The binder covers a surface of Glutaredoxin 1 where the N-terminal segment meets β-strands and neighbouring loops, mixing aliphatic side chains with polar and acidic groups.

Target sequence: MNKSILHTIIIYTLASCPYCIKAKALLDKKNVIYEEIEVSNFTQEEKEAFIKKSGGKNTVPQIFIDNMHVGGCDDLFNLEQDGRLDKLLETQPKNKNSLTVSGA

Starting minibinder, 76 residues: SEREEARLVAEGFEYYYGMSFKEVLSQFREKLEEHPGFARVLFVFILKFAGKPEKAEKFEPSEEFWEELEEVVENQ

Folding the sequences together gives this model.
């Protein structure tokens, strides 16, 4: 029930994309809230913004954590395999009022 | 109207996370405004566990929702 809200997590996807399904399954396992944005109906402006945001890539998935571009499915799983994803998601973003309720 | 949903979201943050919504706004306003889609996902999650899963499934926060939410916060 108490999903973490400490991090803003966004994943861009297409329906029936196997790597998107795999990436989402990993995020679901991490008990975090994330936004899924399906790209199939993007306007040209939305597509251009997505590519710019994704470092010039137009593939899915693309994952962002706290506005940091993690990359695609393989990049997310590399973080997982190295133990870095758990550390990232368990670490509170630092702020001036550390130990605030935002850390709950 | 979206008054009930706004109240449930504000109360749900306090019940589930121990955070008044005033506190949420003071710490996360820029993130929520910069990422309105993420904000929607978060509010849907709260509404689902506040006993409104049918409304949560199709909930889209409007300007009315935000206005009602600010009123609820001001009255806390």
């Amino acid at each position: 029930m108490n999903k973490s809200i400490l991090h803003t997590i966004i994943i861009y996807t297409l329906a029936s994309c196997p790597y998107c399904i795999k990436a989402k399954a990993l995020l679901d396992k991490k008990n975090v809230i994330y936004e899924e944005i399906e790209v199939s109906n993007f306007t040209q402006e939305e597509k251009e913004a997505f590519i710019k945001k994704s470092g010039g890539k137009n593939t899915v998935p693309q994952i962002f954590i706290d506005n940091m571009h993690v990359g695609g499915c393989d990049d997310l799983f590399n973080l997982e395999q190295d133990g870095r994803l758990d550390k990232l998601l368990e670490t509170q973003p630092k702020n001036k009022n550390s130990l605030t309720v935002s850390g709950a | 109207s979206e008054r009930e949903e706004a109240r449930l979201v504000a109360e749900g943050f306090e019940y589930y996370y121990g955070m008044s919504f005033k506190e949420v706004l003071s710490q996360f306003r820029e993130k929520l405004e910069e990422h309105p889609g993420f904000a929607r996902v978060l509010f849907v999650f709260i509404l689902k566990f506040a006993g409104k899963p049918e409304k949560a499934e199709k909930f889209e926060p409007s300007e009315e929702f935000w206005e009602e939410l600010e009123e609820v916060v001001e009255n806390q």

The target site comprises strand residues Ile9, Ile10 and Glu35, and loop residues Lys3 through Thr8, Ile33, Tyr34, Asp66, Asn67 and Gln92. All structures and outcomes are computed rather than measured, with each variant judged by a score of its predicted interface. Mutations are always in the binder, and each is made on the template, the best design so far.

## Variant 1: position 19

Lysine in place of Met19 is superior by the score. The starting design has no reliable placement, whereas this variant docks with loop residue Lys19 against the target's C-terminal Ala104. A flexible, charged side chain may suit that chain end. This variant becomes the template.

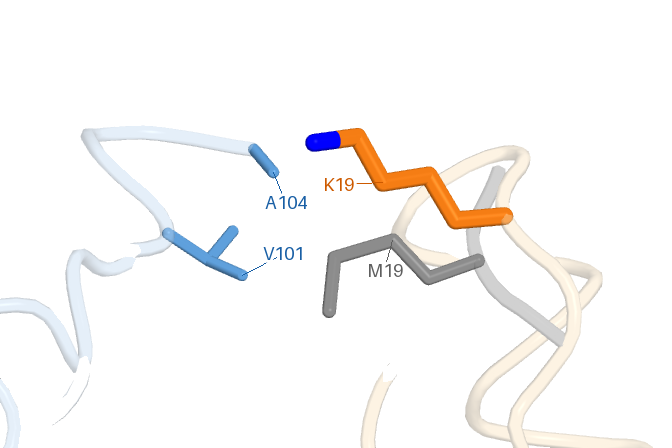
Lysine (orange) in place of Met19 (gray), with target Val101 and Ala104 (blue) and the old binder overlaid on the new pose. In every panel, a dashed line is a polar contact in that particular model; the text counts only contacts that most of the models share.

## Variant 2: position 41

Serine in place of Val41 is comparable by the score, and the template stands. In helix 3, valine rests against target Ile33 and Glu35, while serine only grazes these and Tyr34. Binder Leu42 gains contact with target Ile33, perhaps compensating, although binder Tyr17 leaves target Asn2.

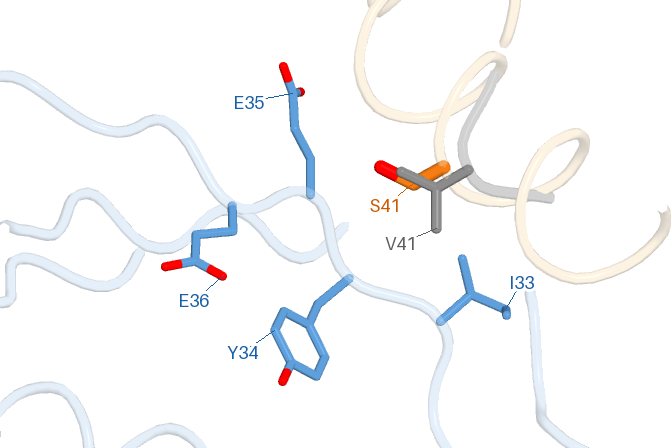
Serine in place of Val41, with target Ile33 through Glu36.

## Variant 3: position 37

With lysine in place of Gly37, the design is far inferior by the score. This helix 3 glycine just reaches target Glu35, and the variant has no dependable binding mode. Lack of room may outweigh any attraction between lysine and the acid.

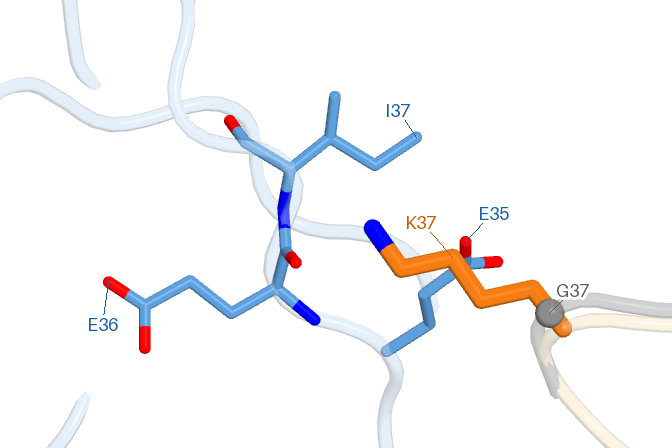
Lysine in place of Gly37, overlaid on the template pose, with target Glu35, Glu36 and Ile37.

## Variant 4: position 16

Glutamine in place of Tyr16 is markedly inferior by the score. From helix 1, Tyr16 lies against target Asn2, shares a backbone hydrogen bond with it, and bonds to the backbone of target Lys3. Docking becomes uncertain with glutamine, which can form hydrogen bonds but may lack the ring's reach and surface.

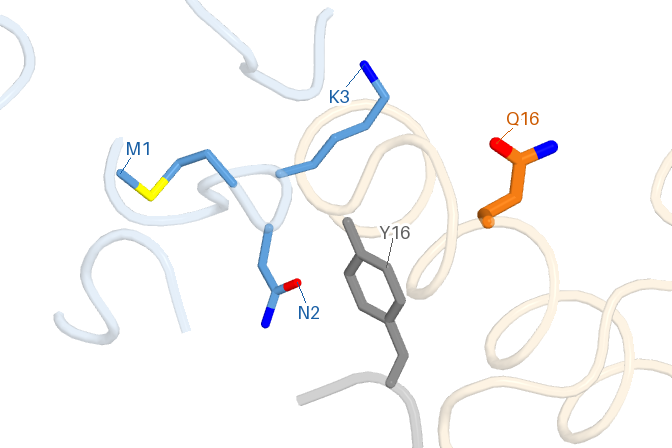
Glutamine in place of Tyr16, overlaid on the template pose, with target Met1, Asn2 and Lys3.

## Variant 5: positions 28 and 32

Leucine in place of Phe28, with glutamate in place of Leu32, is far inferior by the score. In helix 2, Phe28 meets target Leu99 and Thr100, while Leu32 has no consistent target partner. No reliable complex emerges, and either reduced packing or the added charge could be responsible.

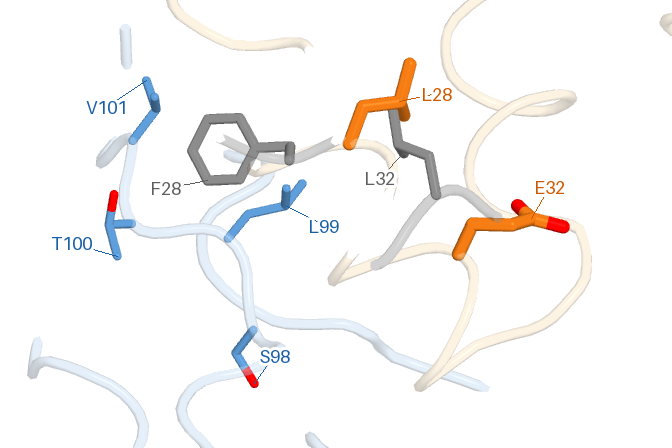
Leucine in place of Phe28 and glutamate in place of Leu32, overlaid on the template pose, with target Ser98 through Val101.

## Variant 6: positions 30 and 42

The pairing of glutamine in place of Glu30 and tyrosine in place of Leu42 is greatly inferior by the score. Glu30 in helix 2 skims target Asn97, and Leu42 in helix 3 contacts target Ile5. The variant's placement is unresolved, possibly because tyrosine crowds a hydrophobic contact, though neither mutation is tested alone.

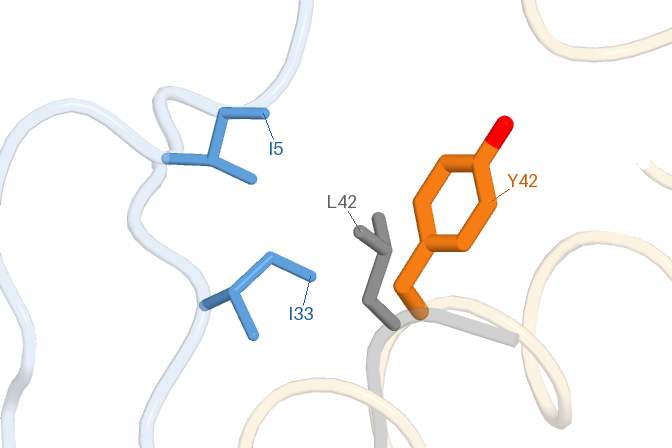
Tyrosine in place of Leu42, overlaid on the template pose, with target Ile5 and Ile33.

## Variant 7: position 37

Tyrosine in place of Gly37 is far inferior by the score. Glycine's light contact with target Glu35 gives way to an uncertain pose. An aromatic ring fares like lysine, which points to size more than charge.

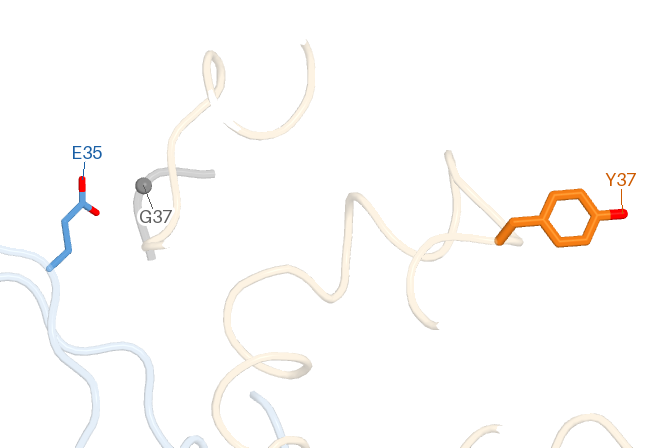
Tyrosine in place of Gly37, overlaid on the template pose, with target Glu35.

## Variant 8: positions 28 and 38

Together, methionine in place of Phe28 and glycine in place of Phe38 are markedly inferior by the score. Phe38 in helix 3 nestles among target Ile5, Thr8 and Ile33, with a backbone hydrogen bond to target Glu35; Phe28 covers target Leu99 and Thr100. The variant docks unreliably. Losing either ring could matter, and glycine may also loosen the helix.

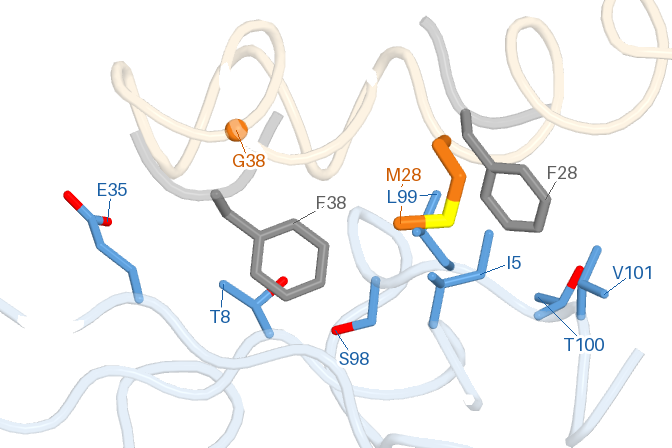
Glycine in place of Phe38 and methionine in place of Phe28, overlaid on the template pose, with target Ile5, Thr8, Glu35, Leu99 and Thr100.

## Variant 9: position 45

Glutamine in place of Phe45 is inferior by the score. The helix 3 ring leans on target Lys3 and Ile33, whereas glutamine only brushes Lys3. Binder Phe38 also loses target Ile5, suggesting that the polar substitution loosens a wider hydrophobic cluster.

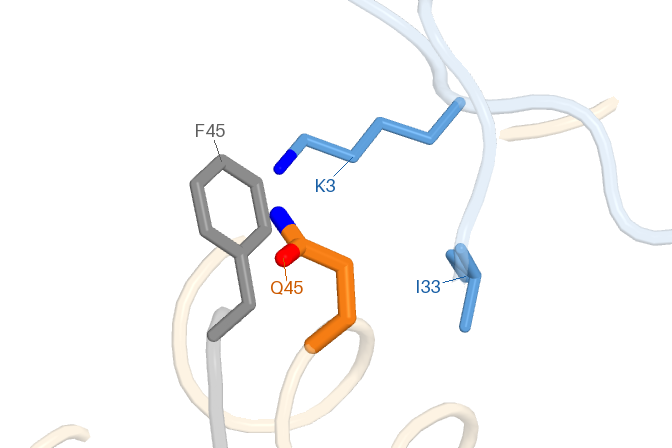
Glutamine in place of Phe45, with target Lys3 and Ile33.

## Variant 10: positions 13 and 31

Tyrosine in place of Phe13, combined with methionine in place of Lys31, is far inferior by the score. Phe13 in helix 1 contacts target Ile5. Lys31 in helix 2 hydrogen-bonds to the target's Leu6 backbone and lies along its Thr8, Asn97 and Ser98. The variant lacks a credible pose, perhaps through loss of the amine or burial of the new hydroxyl.

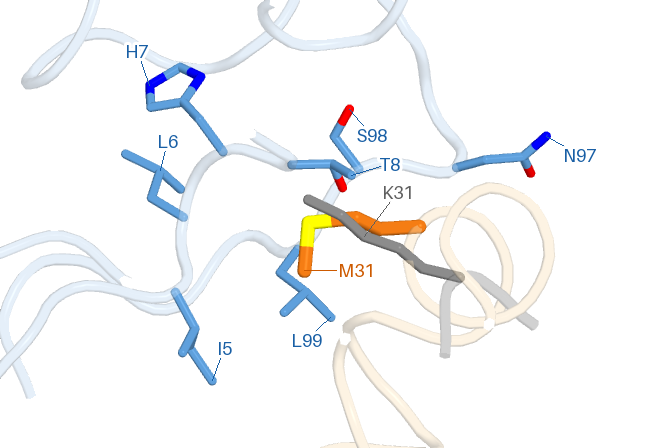
Methionine in place of Lys31, overlaid on the template pose, with target Ile5 through Thr8 and Asn97 through Leu99.

## Variant 11: positions 31 and 41

With threonine in place of Lys31 and isoleucine in place of Val41, the design is greatly inferior by the score. Its placement is uncertain. Threonine is probably too short to reach the target's Leu6 backbone, but isoleucine might also crowd target Ile33 and Glu35, even though the smaller serine is tolerated there.

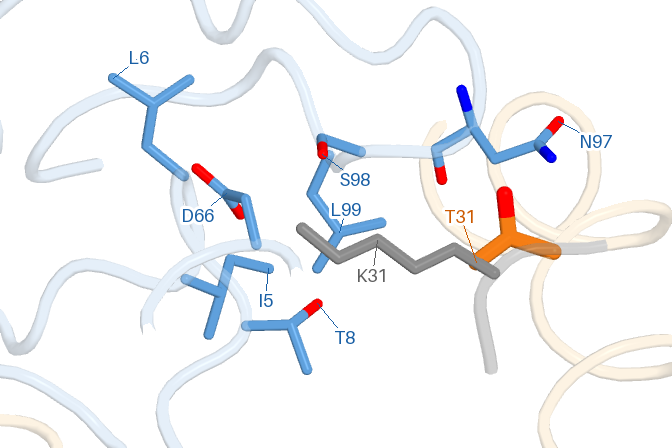
Threonine in place of Lys31, overlaid on the template pose, with target Leu6, Thr8, Asp66, Asn97 and Ser98.

## Variant 12: position 15

Lysine in place of Tyr15 is superior by the score. Neither side chain at this helix 1 position consistently touches the target, so contacts do not explain the gain. Lys15 joins Lys19 in the template.

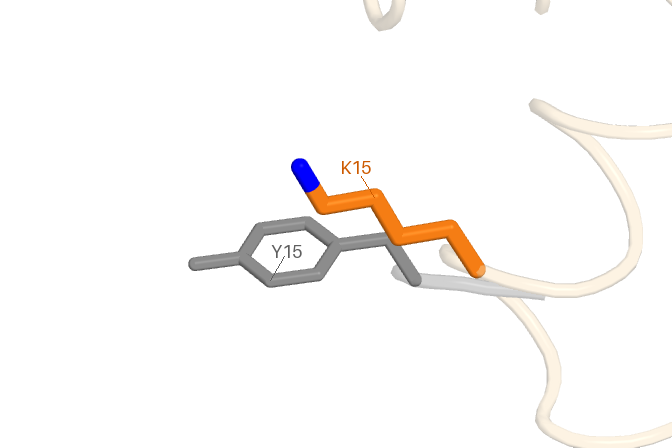
Lysine in place of Tyr15, with no target residue near enough to draw.

## Variant 13: position 37

Glutamate in place of Gly37 is far inferior by the score. Glycine's slight contact with target Glu35 again yields to unreliable docking. Repulsion may contribute, but crowding better fits the shared result for basic, aromatic and acidic replacements.

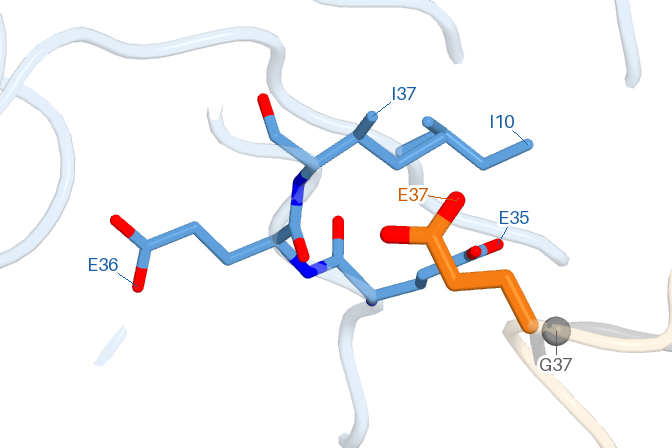
Glutamate in place of Gly37, overlaid on the template pose, with target Ile10 and Glu35 through Ile37.

## Variant 14: positions 19 and 28

Isoleucine in place of Lys19, with glutamate in place of Phe28, is far superior by the score. In the template, both positions face the target's C-terminal tail: Lys19 grazes its Thr100 and Val101, and Phe28 covers its Asn97 through Leu99. The pose now shifts. Ile19 settles on target Ile5, while Glu28 lies against target Ser4 and Ile5 and hydrogen-bonds to the backbone of target Ile5 and Leu6.

Binder Tyr17 and Val24 gain packing against target Leu6 and Ile5, respectively, and binder Lys31 gains a hydrogen bond to target Ser4. Binder Tyr16 releases target Asn2 and Lys3. Isoleucine plausibly suits the aliphatic patch, and a carboxylate the exposed backbone amides, but their contributions are not separated. Both enter the template.

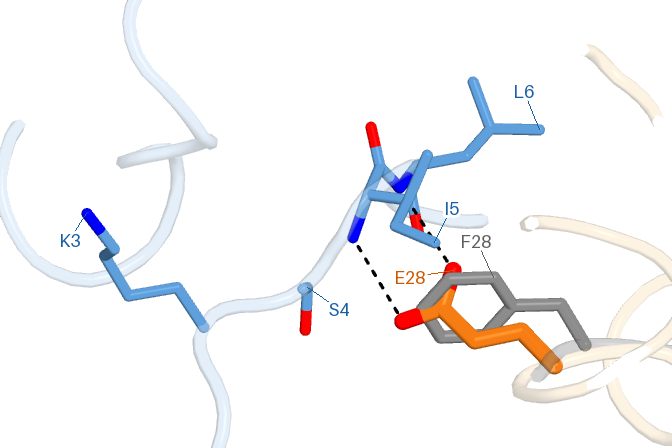
Glutamate in place of Phe28, with target Lys3 through Leu6 and the old binder overlaid on the new pose.

## Variant 15: position 27

Histidine in place of Gln27 is markedly inferior by the score. The helix 2 glutamine flanks target Ile5, whereas histidine, in a shifted pose, only skims target Asn95 and Lys96. Binder Tyr17 moves from target Leu6 to Ile5, and binder Glu28 loses its packing with target Ser4 and its bond to the Ile5 backbone. The rigid ring may fit poorly beside Ile5.

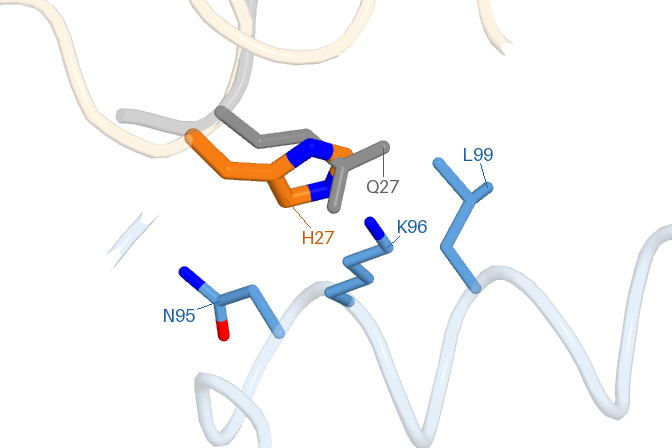
Histidine in place of Gln27, with target Asn95, Lys96 and Leu99 and the old binder overlaid on the new pose.

## Variant 16: position 35

By the score, glutamine in place of His35 is far inferior. This loop position keeps its hydrogen bond to target Asn67 and its contact with target Thr8, but loses target Ile10. The imidazole apparently supplies packing that an amide cannot.

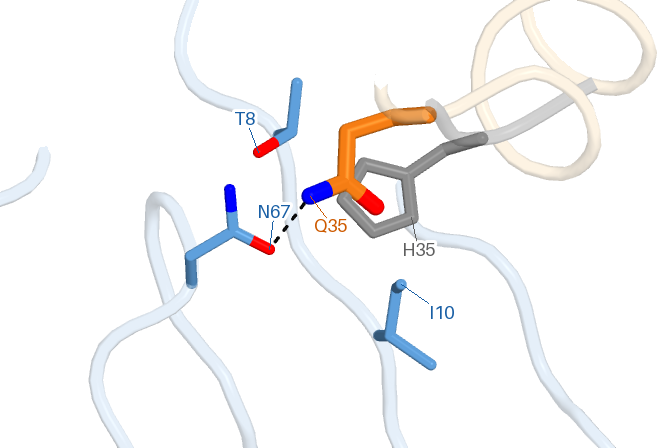
Glutamine in place of His35, with target Thr8, Ile10 and Asn67.

## The final design and its interface

Variant 14 is the best overall and is far superior to the start by the score, with a confidently predicted interface. It carries lysine in place of Tyr15, isoleucine in place of Met19 and glutamate in place of Phe28.

Final sequence: SEREEARLVAEGFEKYYGISFKEVLSQEREKLEEHPGFARVLFVFILKFAGKPEKAEKFEPSEEFWEELEEVVENQ

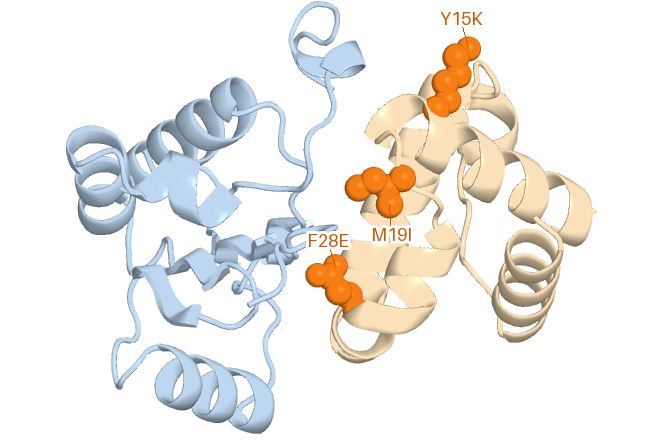
The final complex, with the target pale blue, the binder pale orange and side chains differing from the start as orange spheres.

The predictions favor a binder that surrounds target Ile5 and Leu6 with mostly hydrophobic side chains: Ile19, Val24 and Gln27 around the former, Phe13 and Tyr17 at the latter. They also favor polar groups that engage this segment's backbone, supplied by the carboxylate of binder Glu28 and the amine of binder Lys31, which also forms a salt bridge with target Asp66.

Further along, binder Glu34 and His35 hydrogen-bond to target Asn67, with the histidine ring also covering target Ile10. Aromatic binder residues Phe38 and Phe45 gather at target Ile33 beside binder Val41, where serine is tolerated. The predictions disfavor large side chains at binder position 37, histidine at 27, glutamine at 35 or 45, and the tested pairs that remove Lys31 or Phe38.